The target is a DUF5606 domain-containing protein: MSLEKILSISGKPGLYVLKVQTRTGFVAESLLDGKKITVSLKSNVSLLSEISIYTYESEKPLAEIMQNIAKRENNGQTISHKEDNATLLSYFREVLPEYDEERVYASDVKKIVSWYNTLQEKGLLVADAPAVAEEDTTPTTEEVVAEKAKAPAKKAKAKKE

The starting binder is a nanobody, numbered sequentially like the target: QVQLVESGGGSVQAGGSLRLSCAASGVPGNFYAMGWFRQAPGKQREFVAAILHLGGITYYADSVKGRFTITRDNAKNTMYLQMDSLKPEDTAVYYCNAVKLNISGDLEEYWGQGTQVTVSS

Predicted structure:
Amino acid sequence: MSLEKILSISGKPGLYVLKVQTRTGFVAESLLDGKKITVSLKSNVSLLSEISIYTYESEKPLAEIMQNIAKRENNGQTISHKEDNATLLSYFREVLPEYDEERVYASDVKKIVSWYNTLQEKGLLVADAPAVAEEDTTPTTEEVVAEKAKAPAKKAKAKKE
Amino acid sequence: QVQLVESGGGSVQAGGSLRLSCAASGVPGNFYAMGWFRQAPGKQREFVAAILHLGGITYYADSVKGRFTITRDNAKNTMYLQMDSLKPEDTAVYYCNAVKLNISGDLEEYWGQGTQVTVSS
């Protein structure tokens, strides 16, 4: 299962498929309505392949969690993100028994099951990503003002400065 | 358990080149970002370069722009820093850094133990 081109964009509903990288940002296609949007380099965008879930000893990649859900559900839909918190957390305990109950919240489980159901409906939970005609968008010049690594979160900045 | 191990440090004359490597193990999926920081004796750790997973976007400190190049090999879970036109001011311990994104939006930061780079006149 590959989530390498699946995006979550802050402030925008649903999931997106990364289509091309351009000089000024990215072109992404909505899984909700198929419309393409341009997303700037400064937008809060996350690849699902970058996301992990806390366990007591470490972390597990979201892709592995999605595979576990798919196996449990025989590649069908799972429980609705609209279930109550107790139901969602109980379900997740079965999916990932080692999840860190102090750091993983019902709201996180809602995202996971909602995203799973979206990706399952679109047939994107298979071993390979859908074939996508990719345009070579290697920028001739991509200038980034030299700065500290853009701190993706204030937490990382605070610990090492 | 995530571990970052730097290699490739050493001594070189000014104008020379070195290539640093950072091998990651125990990684749960992809890092949101990886990068290099450095610390000279008696000075604060300073940013050198970073590479985002999304699109391979790179950032450089002004002091190294045009001389250093950061790259990544996802298949080997390894990041590289090619350092050309080295100056005595580049002498420092170089640290590999990586940032992992959590489902809640939190970032977990990981550091290597560092590798010494010494540039003599």

All structures and binding effects described here are computed predictions, not measurements.

The first round's p.Tyr32Ile/p.Leu54Gln/p.Leu101Phe is predicted to weaken binding severely. In the starting nanobody, CDR1's Tyr32 grazes target Val45 and Glu50, CDR2's Leu54 rests against target Phe26, Val45 and Leu47, and CDR3's Leu101 pairs its backbone with target Ser52. The variant cannot be placed reliably. A polar glutamine plausibly suits that hydrophobic patch poorly, but the three mutations cannot be separated.

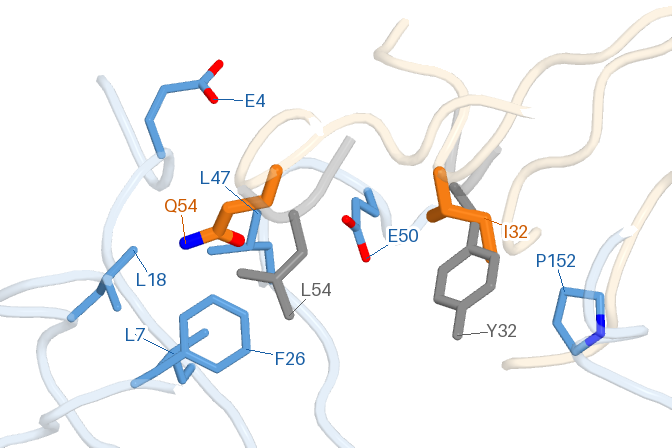
Mutations p.Leu54Gln and p.Tyr32Ile overlaid on the earlier pose near target Phe26, Leu47 and Glu50, with old side chains gray, new ones orange and target residues blue. The close-ups each come from a single predicted structure, whose polar contacts are dashed; the text goes by what most predictions agree on, which may be fewer bonds.

For p.Lys100Arg in CDR3, the takeaway is that predicted binding deteriorates. The lysine hydrogen-bonds to the backbone of target Glu50, whereas arginine leaves no dependable docking arrangement. Since the charge is conserved, the bulkier guanidinium may be the difficulty.

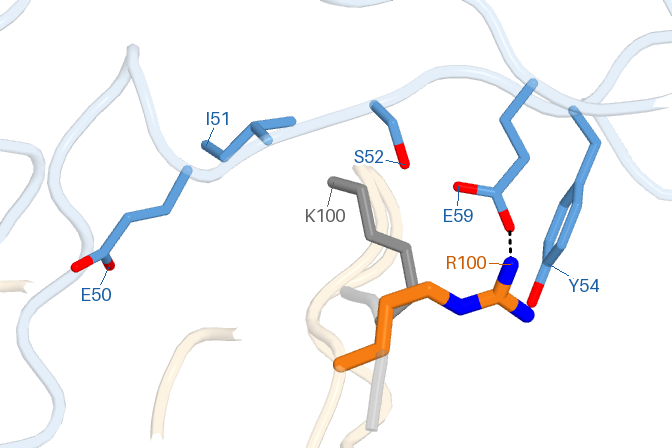
Mutation p.Lys100Arg near target Glu50, Ser52 and Glu59.

The p.Gly55Leu variant's modelled engagement with the target intensifies. This CDR2 glycine offers only a backbone hydrogen bond to target Gln21. Leucine trades that for side-chain contact with target Leu18, Gln21 and Phe26, probably covering hydrophobic strand surface that glycine leaves bare. The nanobody resettles, its Asn30 gaining a hydrogen bond to the target's Ser49 backbone. This becomes the incumbent, the design to beat.

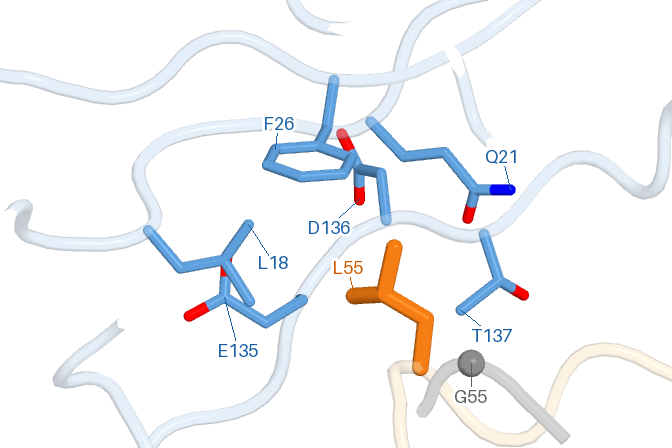
Mutation p.Gly55Leu beside target Leu18, Gln21 and Phe26.

Incorporating p.Glu108Phe is expected to leave affinity about the same. The CDR3 glutamate touches target Tyr54 and forms a salt bridge with target Arg103, but also sits near the like-charged target Glu59. Phenylalanine meets target Lys159 instead. Losing an attraction and a repulsion together may roughly balance, and the incumbent stays.

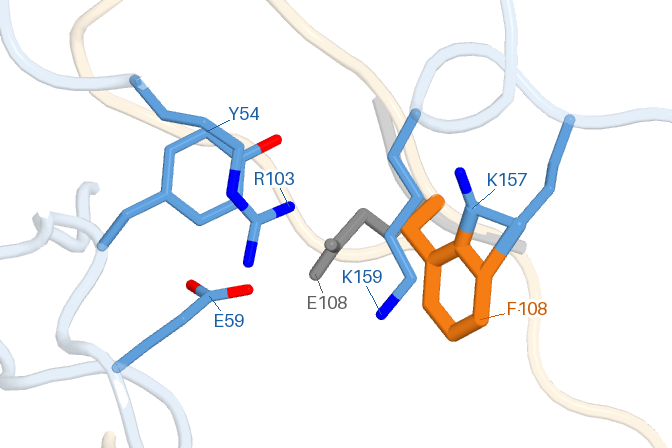
Mutation p.Glu108Phe with target Tyr54, Glu59, Arg103 and Lys159.

Mutation p.Tyr59His has little effect on predicted binding. As the pose shifts, this CDR2 position swaps target Val145 for Ala146. Both belong to the target's highly charged C-terminal stretch, which may be too flexible to reward either ring. Tyrosine is retained.

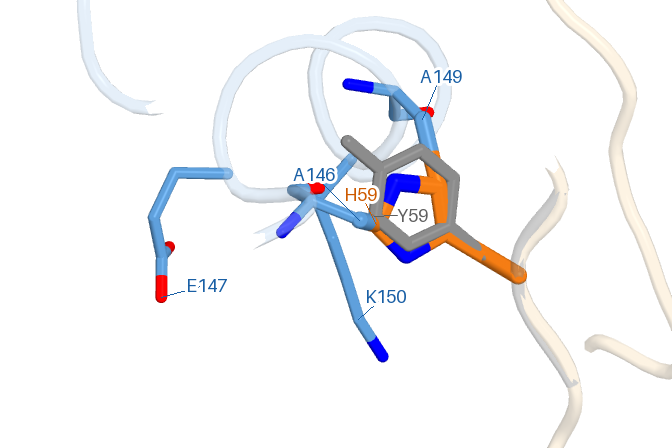
Mutation p.Tyr59His near target Ala146 and Glu147, with the old binder overlaid on the new pose.

With p.Thr58Gln/p.Asn102Asp/p.Asp106Trp, computed binding deteriorates. In CDR2, Gln58 brushes target Pro139, where threonine had no consistent partner. In CDR3, Asp102 keeps asparagine's contact with target Tyr54, while Trp106 abandons a hydrogen bond to that tyrosine and leans on target Lys157. Binder Leu101 also loses a hydrogen bond to target Ser52. Contacts gained along the tail apparently fail to compensate, though no single mutation can be blamed.

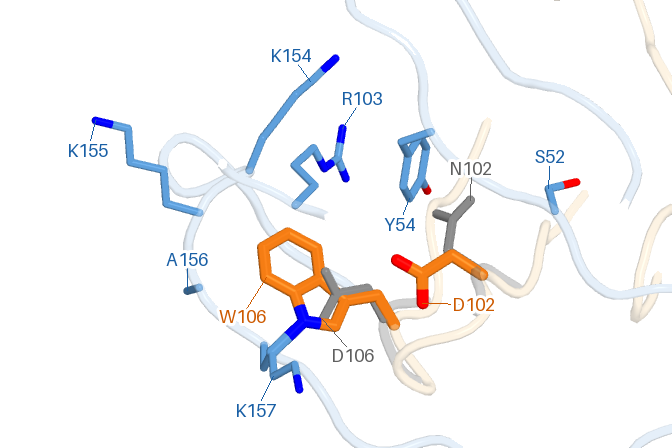
Mutations p.Asn102Asp and p.Asp106Trp near target Ser52, Tyr54 and Lys157.

The p.Leu55Ile variant's predicted hold on the target fades. Isoleucine still reaches target Leu18 and Gln21 but misses Phe26. The two side chains are similarly hydrophobic, so shape probably matters: leucine branches farther from the backbone, which seems to suit the aromatic ring's position.

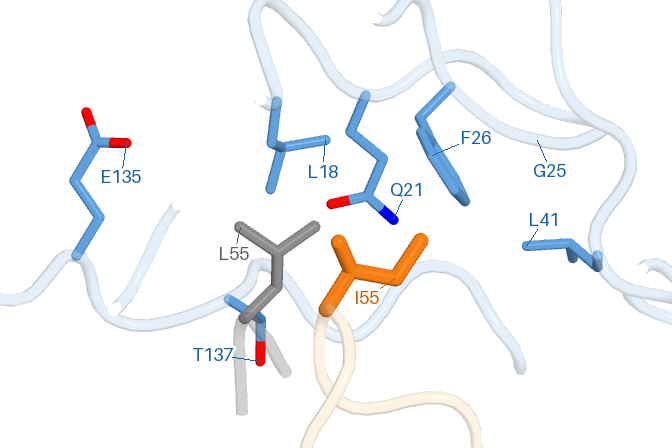
Mutation p.Leu55Ile beside target Leu18, Gln21 and Phe26.

Incorporating p.Leu55Lys is expected to reduce affinity sharply. Lysine keeps target Phe26 but leaves Leu18, reaching over to hydrogen-bond with the backbone of target Leu41 and Ser43. The nanobody moves, and CDR1 loses its links from Pro28 to target Glu59 and from Asn30 to target Glu4. New polar bonds seem a poor substitute for leucine's nonpolar fit.

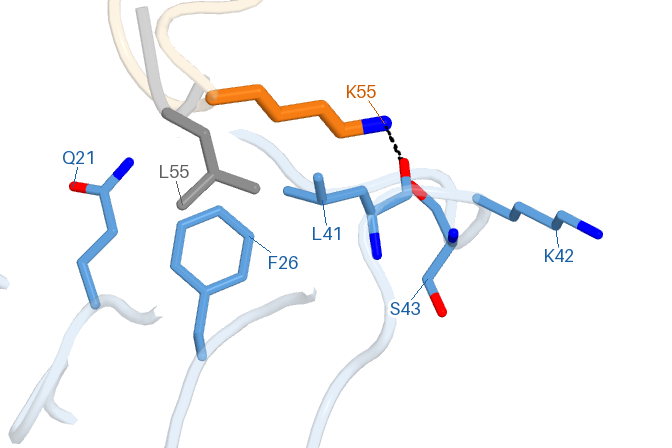
Mutation p.Leu55Lys near target Phe26, Leu41 and Ser43, with the old binder overlaid on the new pose.

Mutation p.Asp106Ser makes little difference to predicted binding. Serine stays against target Tyr54 without aspartate's hydrogen bond, suggesting that neither the bond nor the charge is essential here. The incumbent keeps its aspartate.

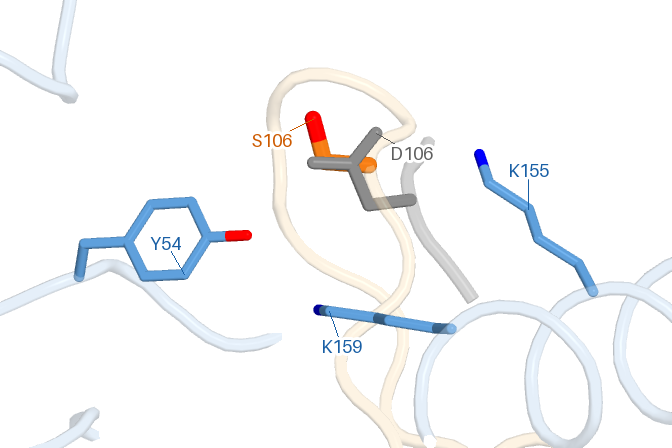
Mutation p.Asp106Ser near target Tyr54 and Lys155.

The takeaway for p.Leu52Ser/p.Leu101Ile/p.Asp106Glu is that modelled binding declines. Binder position 52, in CDR2, has no lasting partner either way. Ile101 keeps its backbone pairing with target Ser52 but drops a further hydrogen bond to it, and Glu106 only skims target Tyr54. In the shifted pose, binder Asn30 and His53 both release target Glu4, which may contribute, although the responsible mutation is unknown.

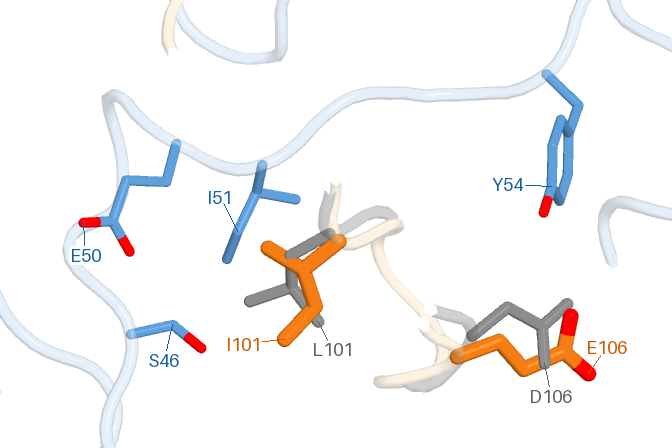
Mutations p.Leu101Ile and p.Asp106Glu near target Glu50, Ile51 and Tyr54, with the old binder overlaid on the new pose.

The p.Phe31Lys variant's predicted engagement falls steeply. This CDR1 phenylalanine makes only glancing contact with target Glu50, yet lysine leaves the complex without a credible arrangement. The contacts do not explain this; perhaps the ring supports the loop's own conformation.

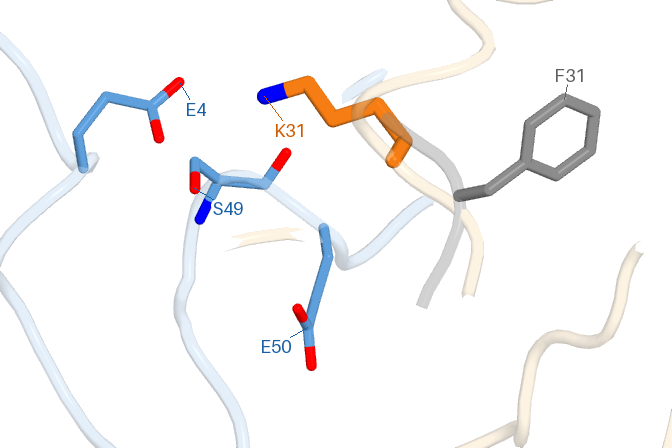
Mutation p.Phe31Lys overlaid on the earlier pose near target Glu4, Ser49 and Glu50.

Incorporating p.Ile57Val should scarcely alter computed affinity. Either CDR2 side chain lies against target Leu41, so isoleucine's extra carbon appears dispensable. The incumbent is unchanged.

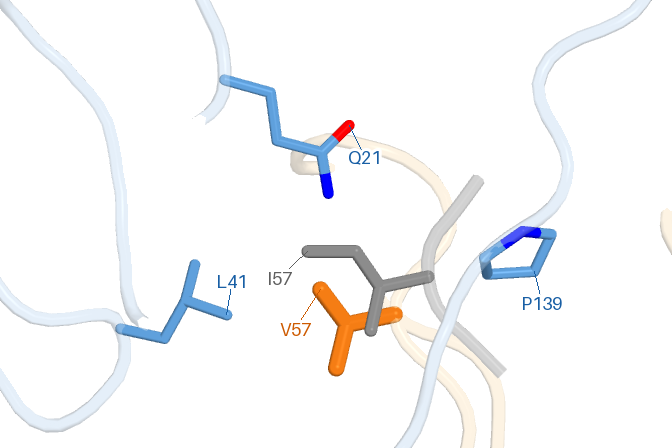
Mutation p.Ile57Val near target Gln21 and Leu41.

Mutation p.Gly29Asp weakens predicted binding. The CDR1 glycine just reaches target Pro61, while aspartate finds no regular partner. Its binder neighbours Pro28 and Asn30 lose target Glu59 and Glu4 respectively as the pose changes. The loop may need glycine's flexibility, or an added negative charge may be unwelcome near this acidic surface.

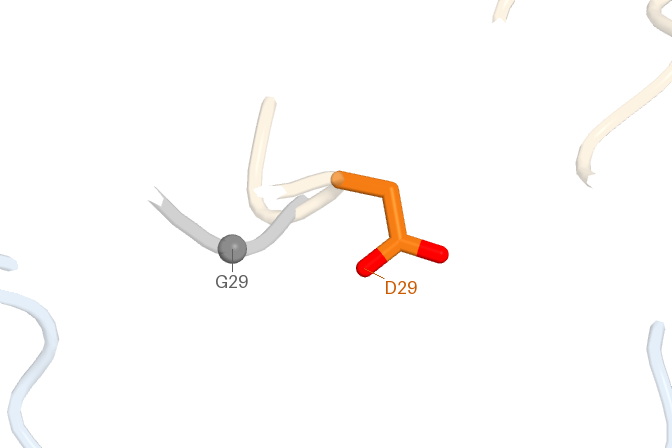
Mutation p.Gly29Asp with the old binder overlaid on the new pose and no target residue close enough to draw.

For p.His53Arg in CDR2, predicted binding holds roughly steady. Histidine hydrogen-bonds to target Glu4 and Ser49; arginine forms a salt bridge with Glu4, and both touch target Leu47. Meanwhile binder Asn30 loses target Glu4 and binder Lys100 loses the target's Glu50 backbone, perhaps offsetting the new ion pair. Histidine stays in the incumbent.

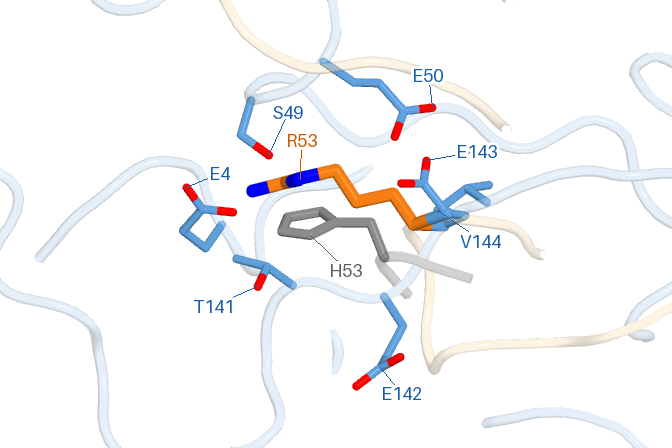
Mutation p.His53Arg near target Glu4, Ser49 and Glu50.

The p.Asn102Tyr variant's modelled engagement strengthens. Asparagine touches only target Tyr54, whereas tyrosine spans target Ser52, Tyr54 and Glu59 and hydrogen-bonds to the glutamate. Binder Lys100 switches from the target's Glu50 backbone to a salt bridge with Glu59. A broad ring with a polar tip seems well matched to these partly aromatic, partly acidic strands. Tyr102 joins Leu55 in the incumbent.

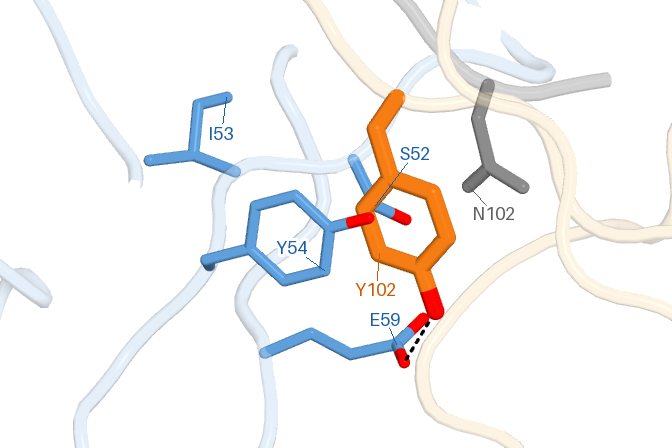
Mutation p.Asn102Tyr beside target Ser52, Tyr54 and Glu59.

Incorporating p.Tyr32His/p.Leu52Lys/p.His53Arg is predicted to boost affinity. His32 adds a hydrogen bond to tyrosine's contact with target Glu50, Lys52 lightly meets target Val45 where leucine had no partner, and Arg53 again pairs with target Glu4. In the adjusted pose, binder Tyr59 hydrogen-bonds to the target's Leu41 backbone. Better complementarity to the glutamates is plausible, but Arg53 alone was neutral in the earlier incumbent, and the other two are not isolated. All three are carried forward.

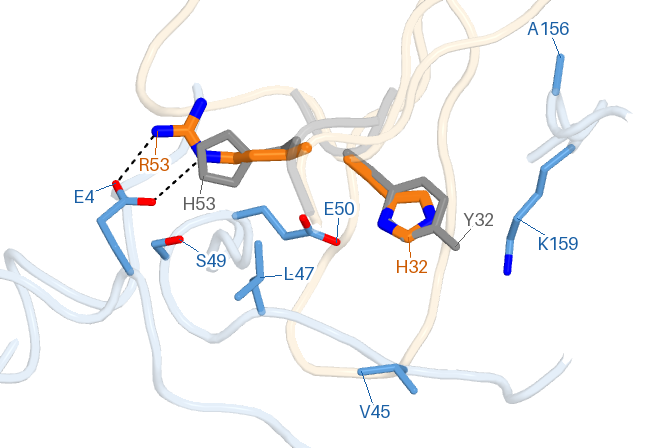
Mutations p.His53Arg and p.Tyr32His near target Glu4, Leu47 and Glu50.

The best design overall is therefore p.Tyr32His/p.Leu52Lys/p.His53Arg/p.Gly55Leu/p.Asn102Tyr, with a confidently modelled interface and far better predicted binding than the start: QVQLVESGGGSVQAGGSLRLSCAASGVPGNFHAMGWFRQAPGKQREFVAAIKRLLGITYYADSVKGRFTITRDNAKNTMYLQMDSLKPEDTAVYYCNAVKLYISGDLEEYWGQGTQVTVSS

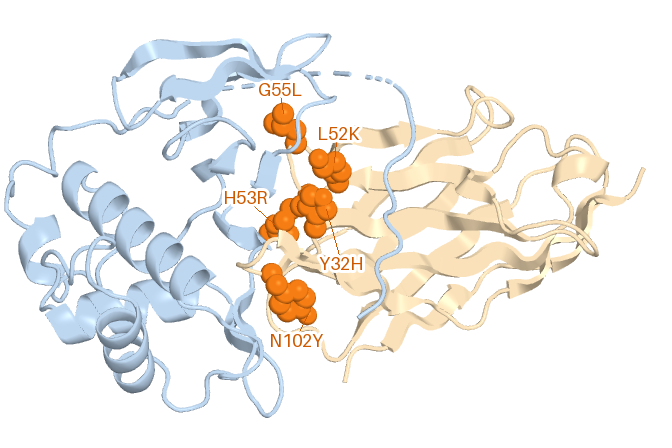
The final complex, with the target pale blue, the binder pale orange and side chains differing from the start as orange spheres.

For this target, the predictions favor hydrophobic contact bordered by partners for its glutamates. In CDR2, binder Leu54, Leu55 and Ile57 cover target Leu18, Phe26, Leu41, Val45 and Leu47, with leucine the best residue tried at 55. In CDR3, binder Leu101 and Ile103 pair their backbones with target Ser52, and Ile103 nestles against target Ile51, Ile53, Ile112 and Trp115, although that isoleucine is never varied. Binder Tyr102 and Lys100 supply a hydrogen-bonding ring and a positive charge for target Glu59. Binder His32 and Arg53 serve target Glu50 and Glu4, favored as a set with Lys52.

Binder positions 57, 59, 106 and 108 tolerate the single substitutions tried. The predictions argue against isoleucine or lysine at binder position 55, arginine at 100, aspartate at 29 and lysine at 31, and give little reason to pursue contacts with the target's charged tail.